The surface that the starting nanobody covered on this FeS-binding protein from Cytophagales was mostly one face of a helix, together with part of a second helix. It offered a mixture of hydrophobic, polar and charged side chains.

Target sequence: MENKNLRIRINLDRSFHADDLKLRYTLVDTIEDRGIGEVWEEGMGDGYLELNVELDYSEEKVQEINSILASLGLKESTELFLEELE

Starting nanobody (VHH, 122 residues): QVQLVETGGGLVQAGGSLRLSCAASGNISSFFRLGWYRQAPGKQRELVAAIYAVDITSYADSVQGRFTISRDNAKNAVYLQMNSLTPEDTAVYFCNARDTYGGLSSRAEQYWGQGTQVTVSS

The predicted pose of the binder on its target:
């Protein structure tokens, strides 16, 4: 069991729109509702959304996050970075 | 401003089924998350099921395969079909809705119903 940070970077092909909040809230709530991890930081920049998730890492959890992203149509625009805490 | 009213609770024997309904005064298609929670005596309120703006759903492990959340935007309602009920499912069930209004956090504006009692006898 390995406690890590998963940084999820979603690159939008446009300026951020208010409707993009629904995507971010859906991602955050689905990740936490399913017990995948705890979202401790979320942000929006020019053309992107970013989440930081603290989780007890497993390949199954990353696969589940990819499945959620695919369901939202975001898999191709999203980069995942697995990082050590601290 | 949004009102949620649960119906469909009651007394049922173990192995039975109930369908809970949640009627909303506002347009439920605007919420990014709709859900059912429950609270048993002496326990904390827990998530039972959630449905999101897309077809994605989430279920508590204890109800997976037995309960189904659904919504009907035309009727402005959310449902929880509960099958194969056991006494451990006895609780007050609450409807919950989350809206993007209220800022940038994942804890946007929330709305709660008053709850409906479900009692499962052996």
């Amino acid at each position: 069991m390995e406690n890590k940070n998963l940084r999820i970077r979603i690159n939008l092909d446009r300026s951020f729109h208010a409707d993009d909040l629904k995507l971010r809230y859906t991602l955050v709530d689905t990740i936490e509702d399913r017990g995948i991890g705890e979202v401790w930081e979320e942000g929006m920049g020019d053309g992107y959304l970013e989440l930081n998730v603290e989780l007890d890492y497993s390949e199954e959890k990353v696969q589940e996050i990819n499945s959620i992203l695919a369901s939202l149509g975001l898999k191709e625009s999203t980069e995942l970075f697995l990082e050590e805490l601290e | 401003q949004v009102q949620l009213v649960e119906t469909g609770g009651g007394l049922v024997q173990a192995g039975g089924s109930l369908r809970l309904s949640c009627a909303a005064s506002g347009n439920i298609s605007s919420f990014f998350r709709l859900g059912w929670y429950r609270q048993a005596p002496g326990k904390q309120r827990e998530l039972v099921a959630a449905i999101y703006a897309v077809d994605i759903t989430s279920y508590a492990d204890s109800v997976q395969g037995r309960f189904t959340i659904s919504r009907d935007n035309a009727k402005n309602a959310v449902y929880l079909q509960m099958n194969s009920l056991t006494p451990e499912d006895t609780a007050v069930y609450f409807c919950n809705a989350r809206d993007t209004y209220g800022g940038l956090s994942s804890r946007a504006e929330q709305y709660w119903g008053q709850g409906t009692q479900v009692t499962v006898s052996s």

All structures and binding outcomes described here came from computational prediction, and none was measured. Residues are numbered sequentially along each chain, with no antibody numbering scheme.

The target's main helix presented L21, K22, Y25 and T26, followed by D29, T30, D33 and R34, while the second helix supplied S71 and L72. The binder met this surface with all three CDR loops and with framework residue L47. Each variant was built on the running best and compared with it.

## Variant 1: S58T/T100V

In the binder's CDR2, S58 had hydrogen-bonded to target R34, and in CDR3, T100 had rested against target L21, K22 and Y25. With both swaps, the modelled interaction got stronger, and S58T/T100V was carried forward.

T58 kept the hydrogen bond and added close contact with D33 and R34, while V100 lay against L21 and Y25. Threonine retains serine's hydroxyl and adds a methyl group, and valine replaces threonine's hydroxyl with a methyl, which plausibly suits leucine and tyrosine neighbours. The swaps were made together, so neither could be credited alone.

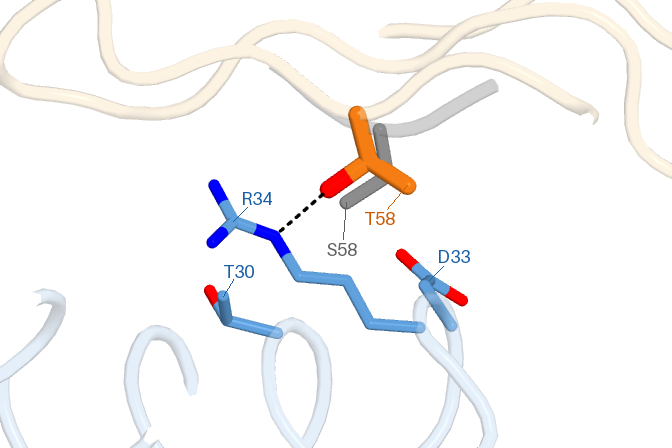
S58T beside target T30, D33 and R34, with the old side chain in gray, the new one in orange and target residues in blue. These views use one predicted model apiece and draw its polar contacts as dashes; the discussion ignores those that don't recur across predictions.

## Variant 2: I56Y

Binder I56, in CDR2, had sat against S71 and L72 on the target's second helix. The predicted effect of tyrosine here was strongly negative, and the swap was dropped.

No reliable binding arrangement emerged, so there were no new contacts to interpret. A long, rigid aromatic side chain may fit poorly where the compact, branched isoleucine had been.

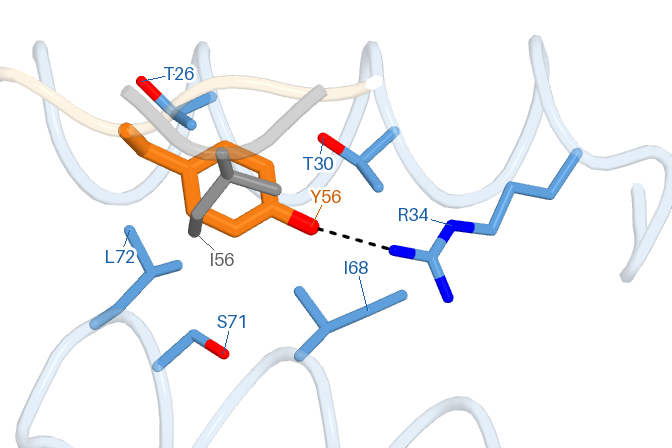
I56Y with target T26, T30, R34, I68, S71 and L72.

## Variant 3: Y52L

Y52 of the binder's CDR2 had lain across target T26, D29 and T30 and hydrogen-bonded to D33. With leucine, the modelled interaction got much weaker, so Y52 stayed.

The variant could not be placed on the target with confidence. Leucine is hydrophobic but lacks both the broad ring and the hydroxyl, so it probably could neither cover the same stretch of helix nor satisfy D33.

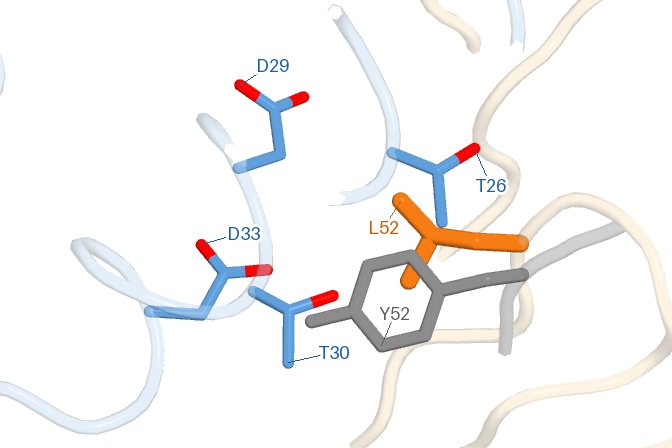
Y52L with target T26, D29, T30 and D33.

## Variant 4: S106V

In the running best, CDR3 residue S106 had formed a hydrogen bond to target Y25 through its backbone. The swap to valine left the modelled interaction about the same and was not kept.

V106 only grazed Y25, while binder A108 came into contact with that tyrosine. The loop may have exchanged one way of holding Y25 for another of similar value.

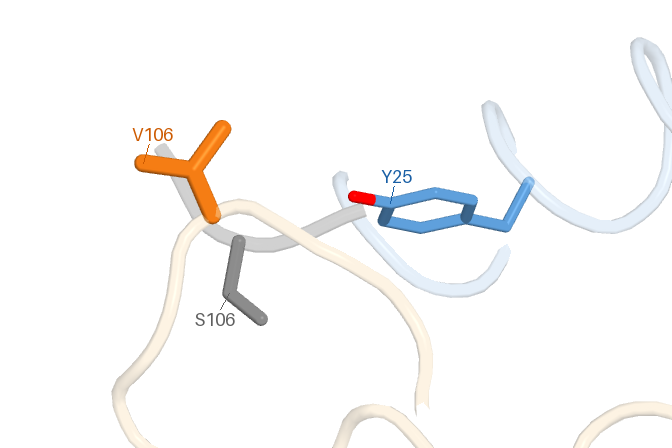
S106V beside target Y25.

## Variant 5: G103V

Binder G103, also in CDR3, had made only glancing contact with target L21. The predicted effect of valine was neutral, and the running best kept its glycine.

V103 was just as marginally in touch with L21. Added hydrophobic bulk generally helps when it becomes buried, and this side chain apparently found little target surface to cover.

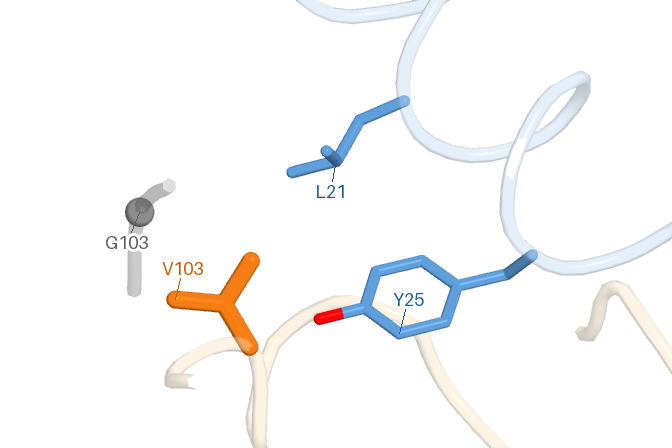
G103V with target L21 and Y25, with the old binder laid onto the new pose.

## Variant 6: I56E

This swap put an acidic side chain at CDR2 position 56, where the binder's isoleucine had touched target S71 and L72. The modelled interaction became far weaker, and the variant was set aside.

E56 formed a salt bridge with target R34, but the contacts with S71 and L72 disappeared, and binder Y52 no longer rested on D29. A salt bridge, which has to compete with water, was probably poor compensation for isoleucine's snug fit against the second helix.

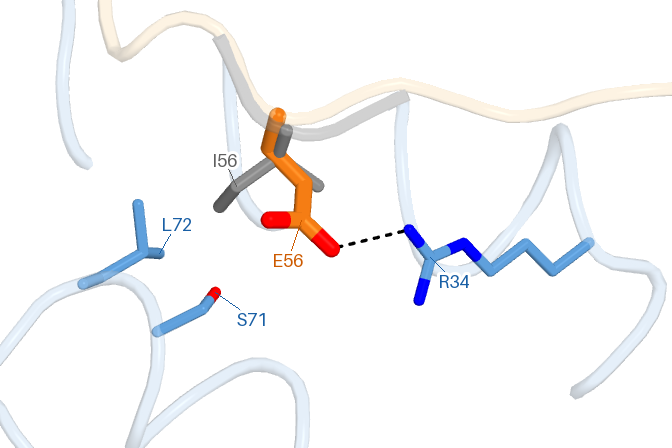
I56E with target R34, S71 and L72.

## Variant 7: R98L

R98, in the binder's CDR3, had formed a salt bridge with target D29. Leucine had a large negative predicted effect and was not carried forward.

The prediction gave no dependable pose for the complex. Leucine cannot pair with a carboxylate, and the likely cost was that D29, surrounded by binder side chains, lost a positive partner.

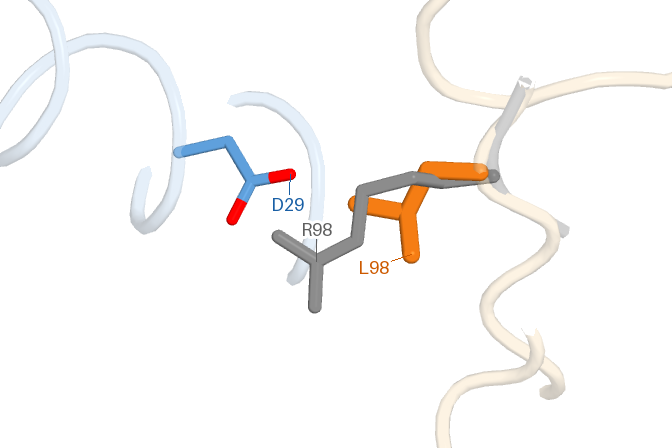
R98L beside target D29, with the variant laid onto the earlier design's pose.

## Variant 8: A53I

The binder's A53, in CDR2, had only brushed target T26. With isoleucine, the modelled interaction got stronger, and A53I joined S58T/T100V in the running best.

I53 reached L23 and T26 on the main helix and L72 on the second. It seems to have filled a largely hydrophobic space between the helices that alanine was too short to occupy. Unlike valine at position 103, this larger side chain had a surface to settle against.

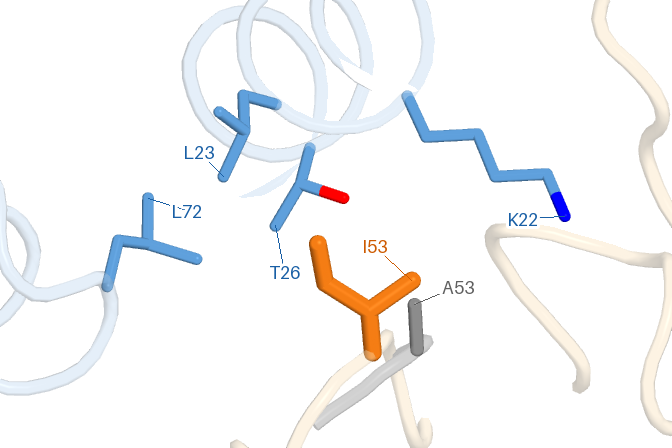
A53I with target K22, L23, T26 and L72.

## Variant 9: Y52H/R107H

Binder Y52 had covered target T26, D29 and T30 and hydrogen-bonded to D33, whereas R107, in CDR3, had made no consistent contact with the target. The predicted effect of the pair was strongly negative, and neither swap was kept.

H52 still touched T26 and D29 but had neither the T30 contact nor the bond to D33, and neighbouring I53 lost hold of T26 and L72. H107 also stayed out of steady contact. The shorter ring at position 52 was the likelier cause, in line with Y52L, although a contribution from R107H could not be excluded.

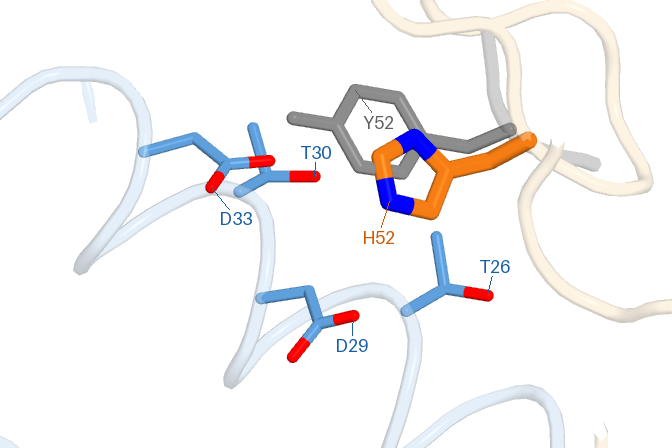
Y52H with target T26, D29, T30 and D33.

## Variant 10: F32M/A50P

In CDR1, binder F32 had lain against target K22, Y25 and D29, and in CDR2, A50 had been at the fringe of D33. Together the swaps made the modelled interaction much weaker, and both were discarded.

The binder shifted on the target. M32 kept K22 and Y25 but not D29, P50 pressed against D33, and binder V54 met T26. Meanwhile, binder S30 lost its backbone hydrogen bond to K22, R33 its salt bridge with D29, and I53 its contact with L23. Either the loss of the flat aromatic ring or proline's constraint on the backbone could have moved the binder.

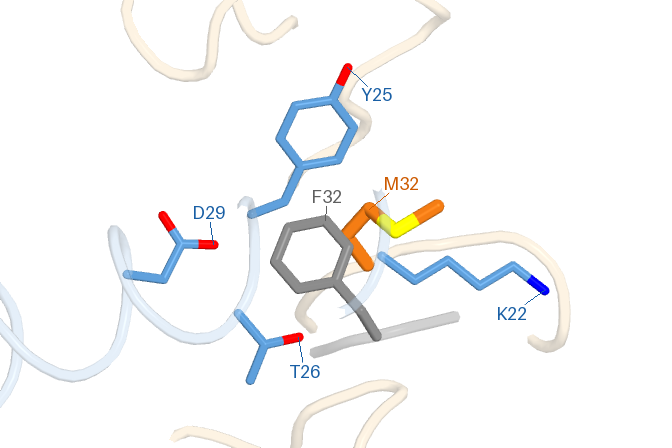
F32M with target K22, Y25, T26 and D29.

## Variant 11: I56W

Tryptophan replaced the binder's I56, the CDR2 contact for target S71 and L72. The predicted effect was negative by a wide margin, so isoleucine remained.

As with tyrosine, the complex had no trustworthy pose. This supported the inference that the site needed a particular size and shape, which a large hydrophobic ring did not supply.

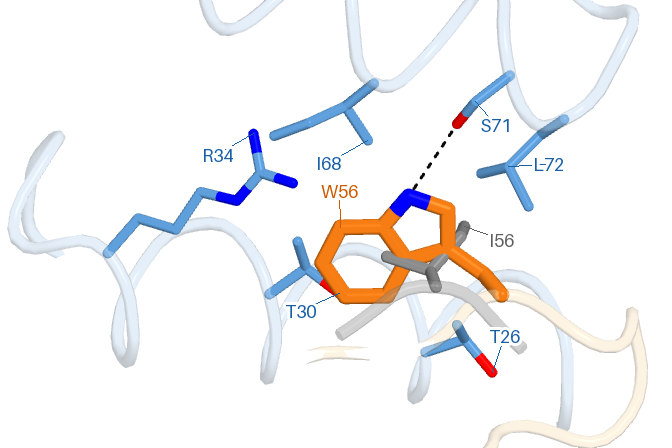
I56W with target T26, T30, R34, I68, S71 and L72.

## Variant 12: R98K

Here lysine took the place of binder R98, the CDR3 salt-bridge partner of target D29. The modelled interaction got stronger, and R98K was added to the running best.

K98 preserved the salt bridge. Elsewhere, binder F32 gained contact with T26, and the backbones of G102 and G103 formed hydrogen bonds to target Y25 and R24, respectively. Read alongside R98L, this suggested that the positive charge mattered, and that lysine's smaller head group may have let the nearby loops settle closer to the helix.

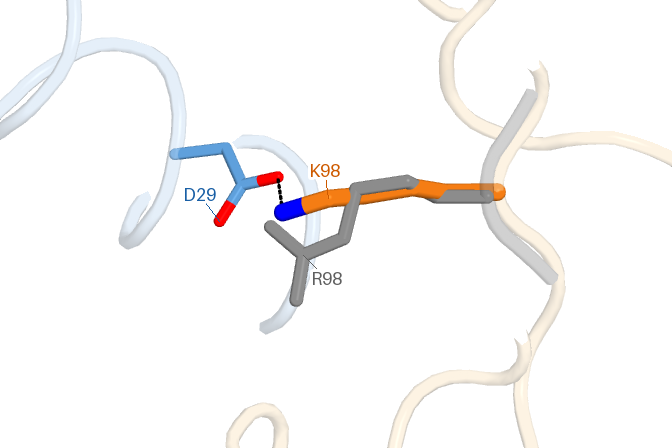
R98K beside target D29.

## Variant 13: L104Y

L104, in the binder's CDR3, had made a backbone hydrogen bond to target Y25 and touched E42 on a target strand. With tyrosine, the modelled interaction was essentially unchanged, and the running best stayed as it was.

Y104 made the same contacts. A backbone bond needs no particular side chain, and the ring apparently offered E42 little that leucine had not.

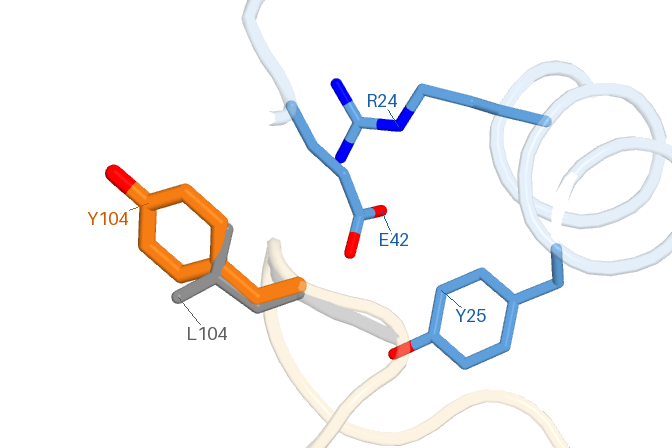
L104Y with target R24, Y25 and E42.

## Variant 14: Y52E

Glutamate was placed at binder position 52 in CDR2, where tyrosine had spanned target T26, D29 and T30 and bonded to D33. The modelled interaction weakened sharply, and the swap was rejected.

E52 touched and hydrogen-bonded to T26, but its negative charge sat close to D29 and D33. Binder I53 gained contact with K22, while F32 lost T26, and the backbone bonds from S30 to K22 and from G102 to Y25 vanished. Repulsion probably added to the cost that leucine and histidine had already suggested, the loss of tyrosine's ring and reach.

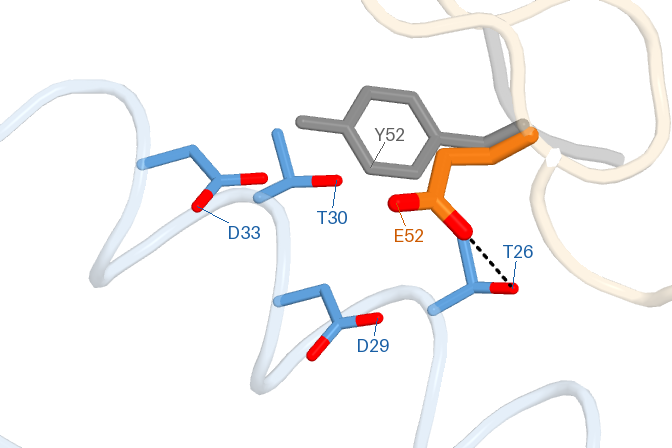
Y52E with target T26, D29, T30 and D33.

## Variant 15: I56F

The binder's I56, still against target S71 and L72, was swapped for phenylalanine. The predicted effect was large and negative, and CDR2 kept its isoleucine.

F56 retained S71 and L72 and also reached T30. New hydrogen bonds joined binder Y52 to D29 and the G103 backbone to Y25, and I53 touched K22. However, binder R33 lost its close contact with D29 and its salt bridge with D33, and F32 lost T26. Making room for the ring seems to have disturbed CDR1, so extra local contact came at a cost elsewhere.

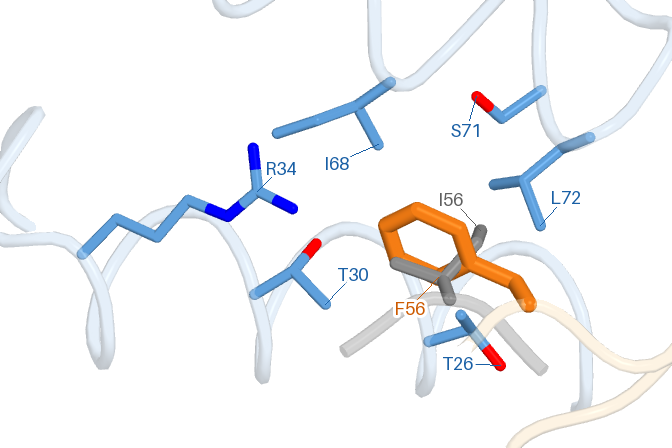
I56F with target T26, T30, R34, I68, S71 and L72.

## Variant 16: T58P/G102D

Binder T58, in CDR2, had touched target D33 and R34 and hydrogen-bonded to R34, while G102, in CDR3, had bonded to Y25 through its backbone. The modelled interaction got far weaker, and the pair was not adopted.

The binder's position on the target was left uncertain. Proline removes the hydroxyl and the backbone NH at position 58, and aspartate adds charge while limiting the loop shapes open to glycine. Either or both could have been responsible.

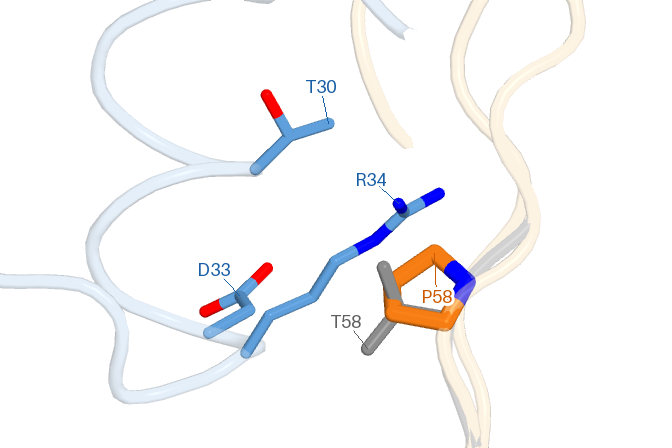
T58P with target T30, D33 and R34, with the variant laid onto the earlier design's pose.

## The overall best design

The best design was variant 12, which carried A53I/S58T/R98K/T100V. Its modelled interaction was much stronger than that of the starting nanobody, and its interface was predicted with confidence.

Final sequence: QVQLVETGGGLVQAGGSLRLSCAASGNISSFFRLGWYRQAPGKQRELVAAIYIVDITTYADSVQGRFTISRDNAKNAVYLQMNSLTPEDTAVYFCNAKDVYGGLSSRAEQYWGQGTQVTVSS

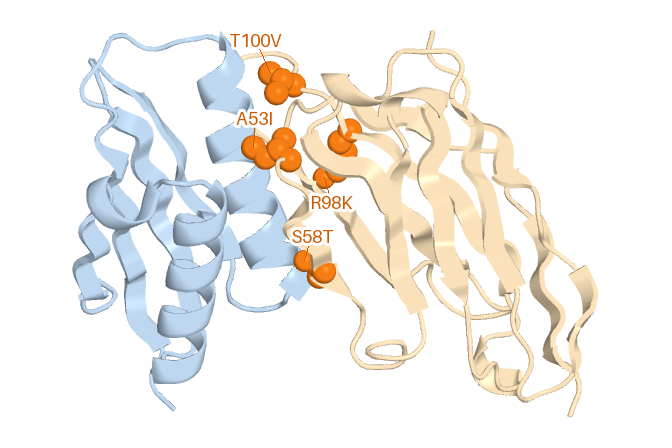
The whole final complex, with the target in pale blue, the binder in pale orange and side chains that differ from the start as orange spheres.

## What this target wants from a binder

At the target's acidic pair, D29 and D33, the predictions favored positive charge and a well-placed hydroxyl. Binder R33 paired with both aspartates, and position 98 did better with lysine than arginine and poorly with leucine. Y52 covered the helix while bonding to D33, and no replacement tried there came close.

Around target L23, T26, S71 and L72, the predictions favored branched aliphatic side chains, with isoleucine at binder positions 53 and 56. T58 beside target R34 and V100 against L21, K22 and Y25 were favored as a pair. Binder F32 lay along the main helix, and CDR3 held R24, Y25 and E42 largely through backbone hydrogen bonds, with valine at 103 or 106 and tyrosine at 104 bringing no predicted gain.

The predictions argued against aromatic rings or glutamate at binder position 56, negative charge near the target's aspartates, and loss of the positive charge at 98. Prolines at 50 and 58 also call for caution, though each was tried only alongside another swap.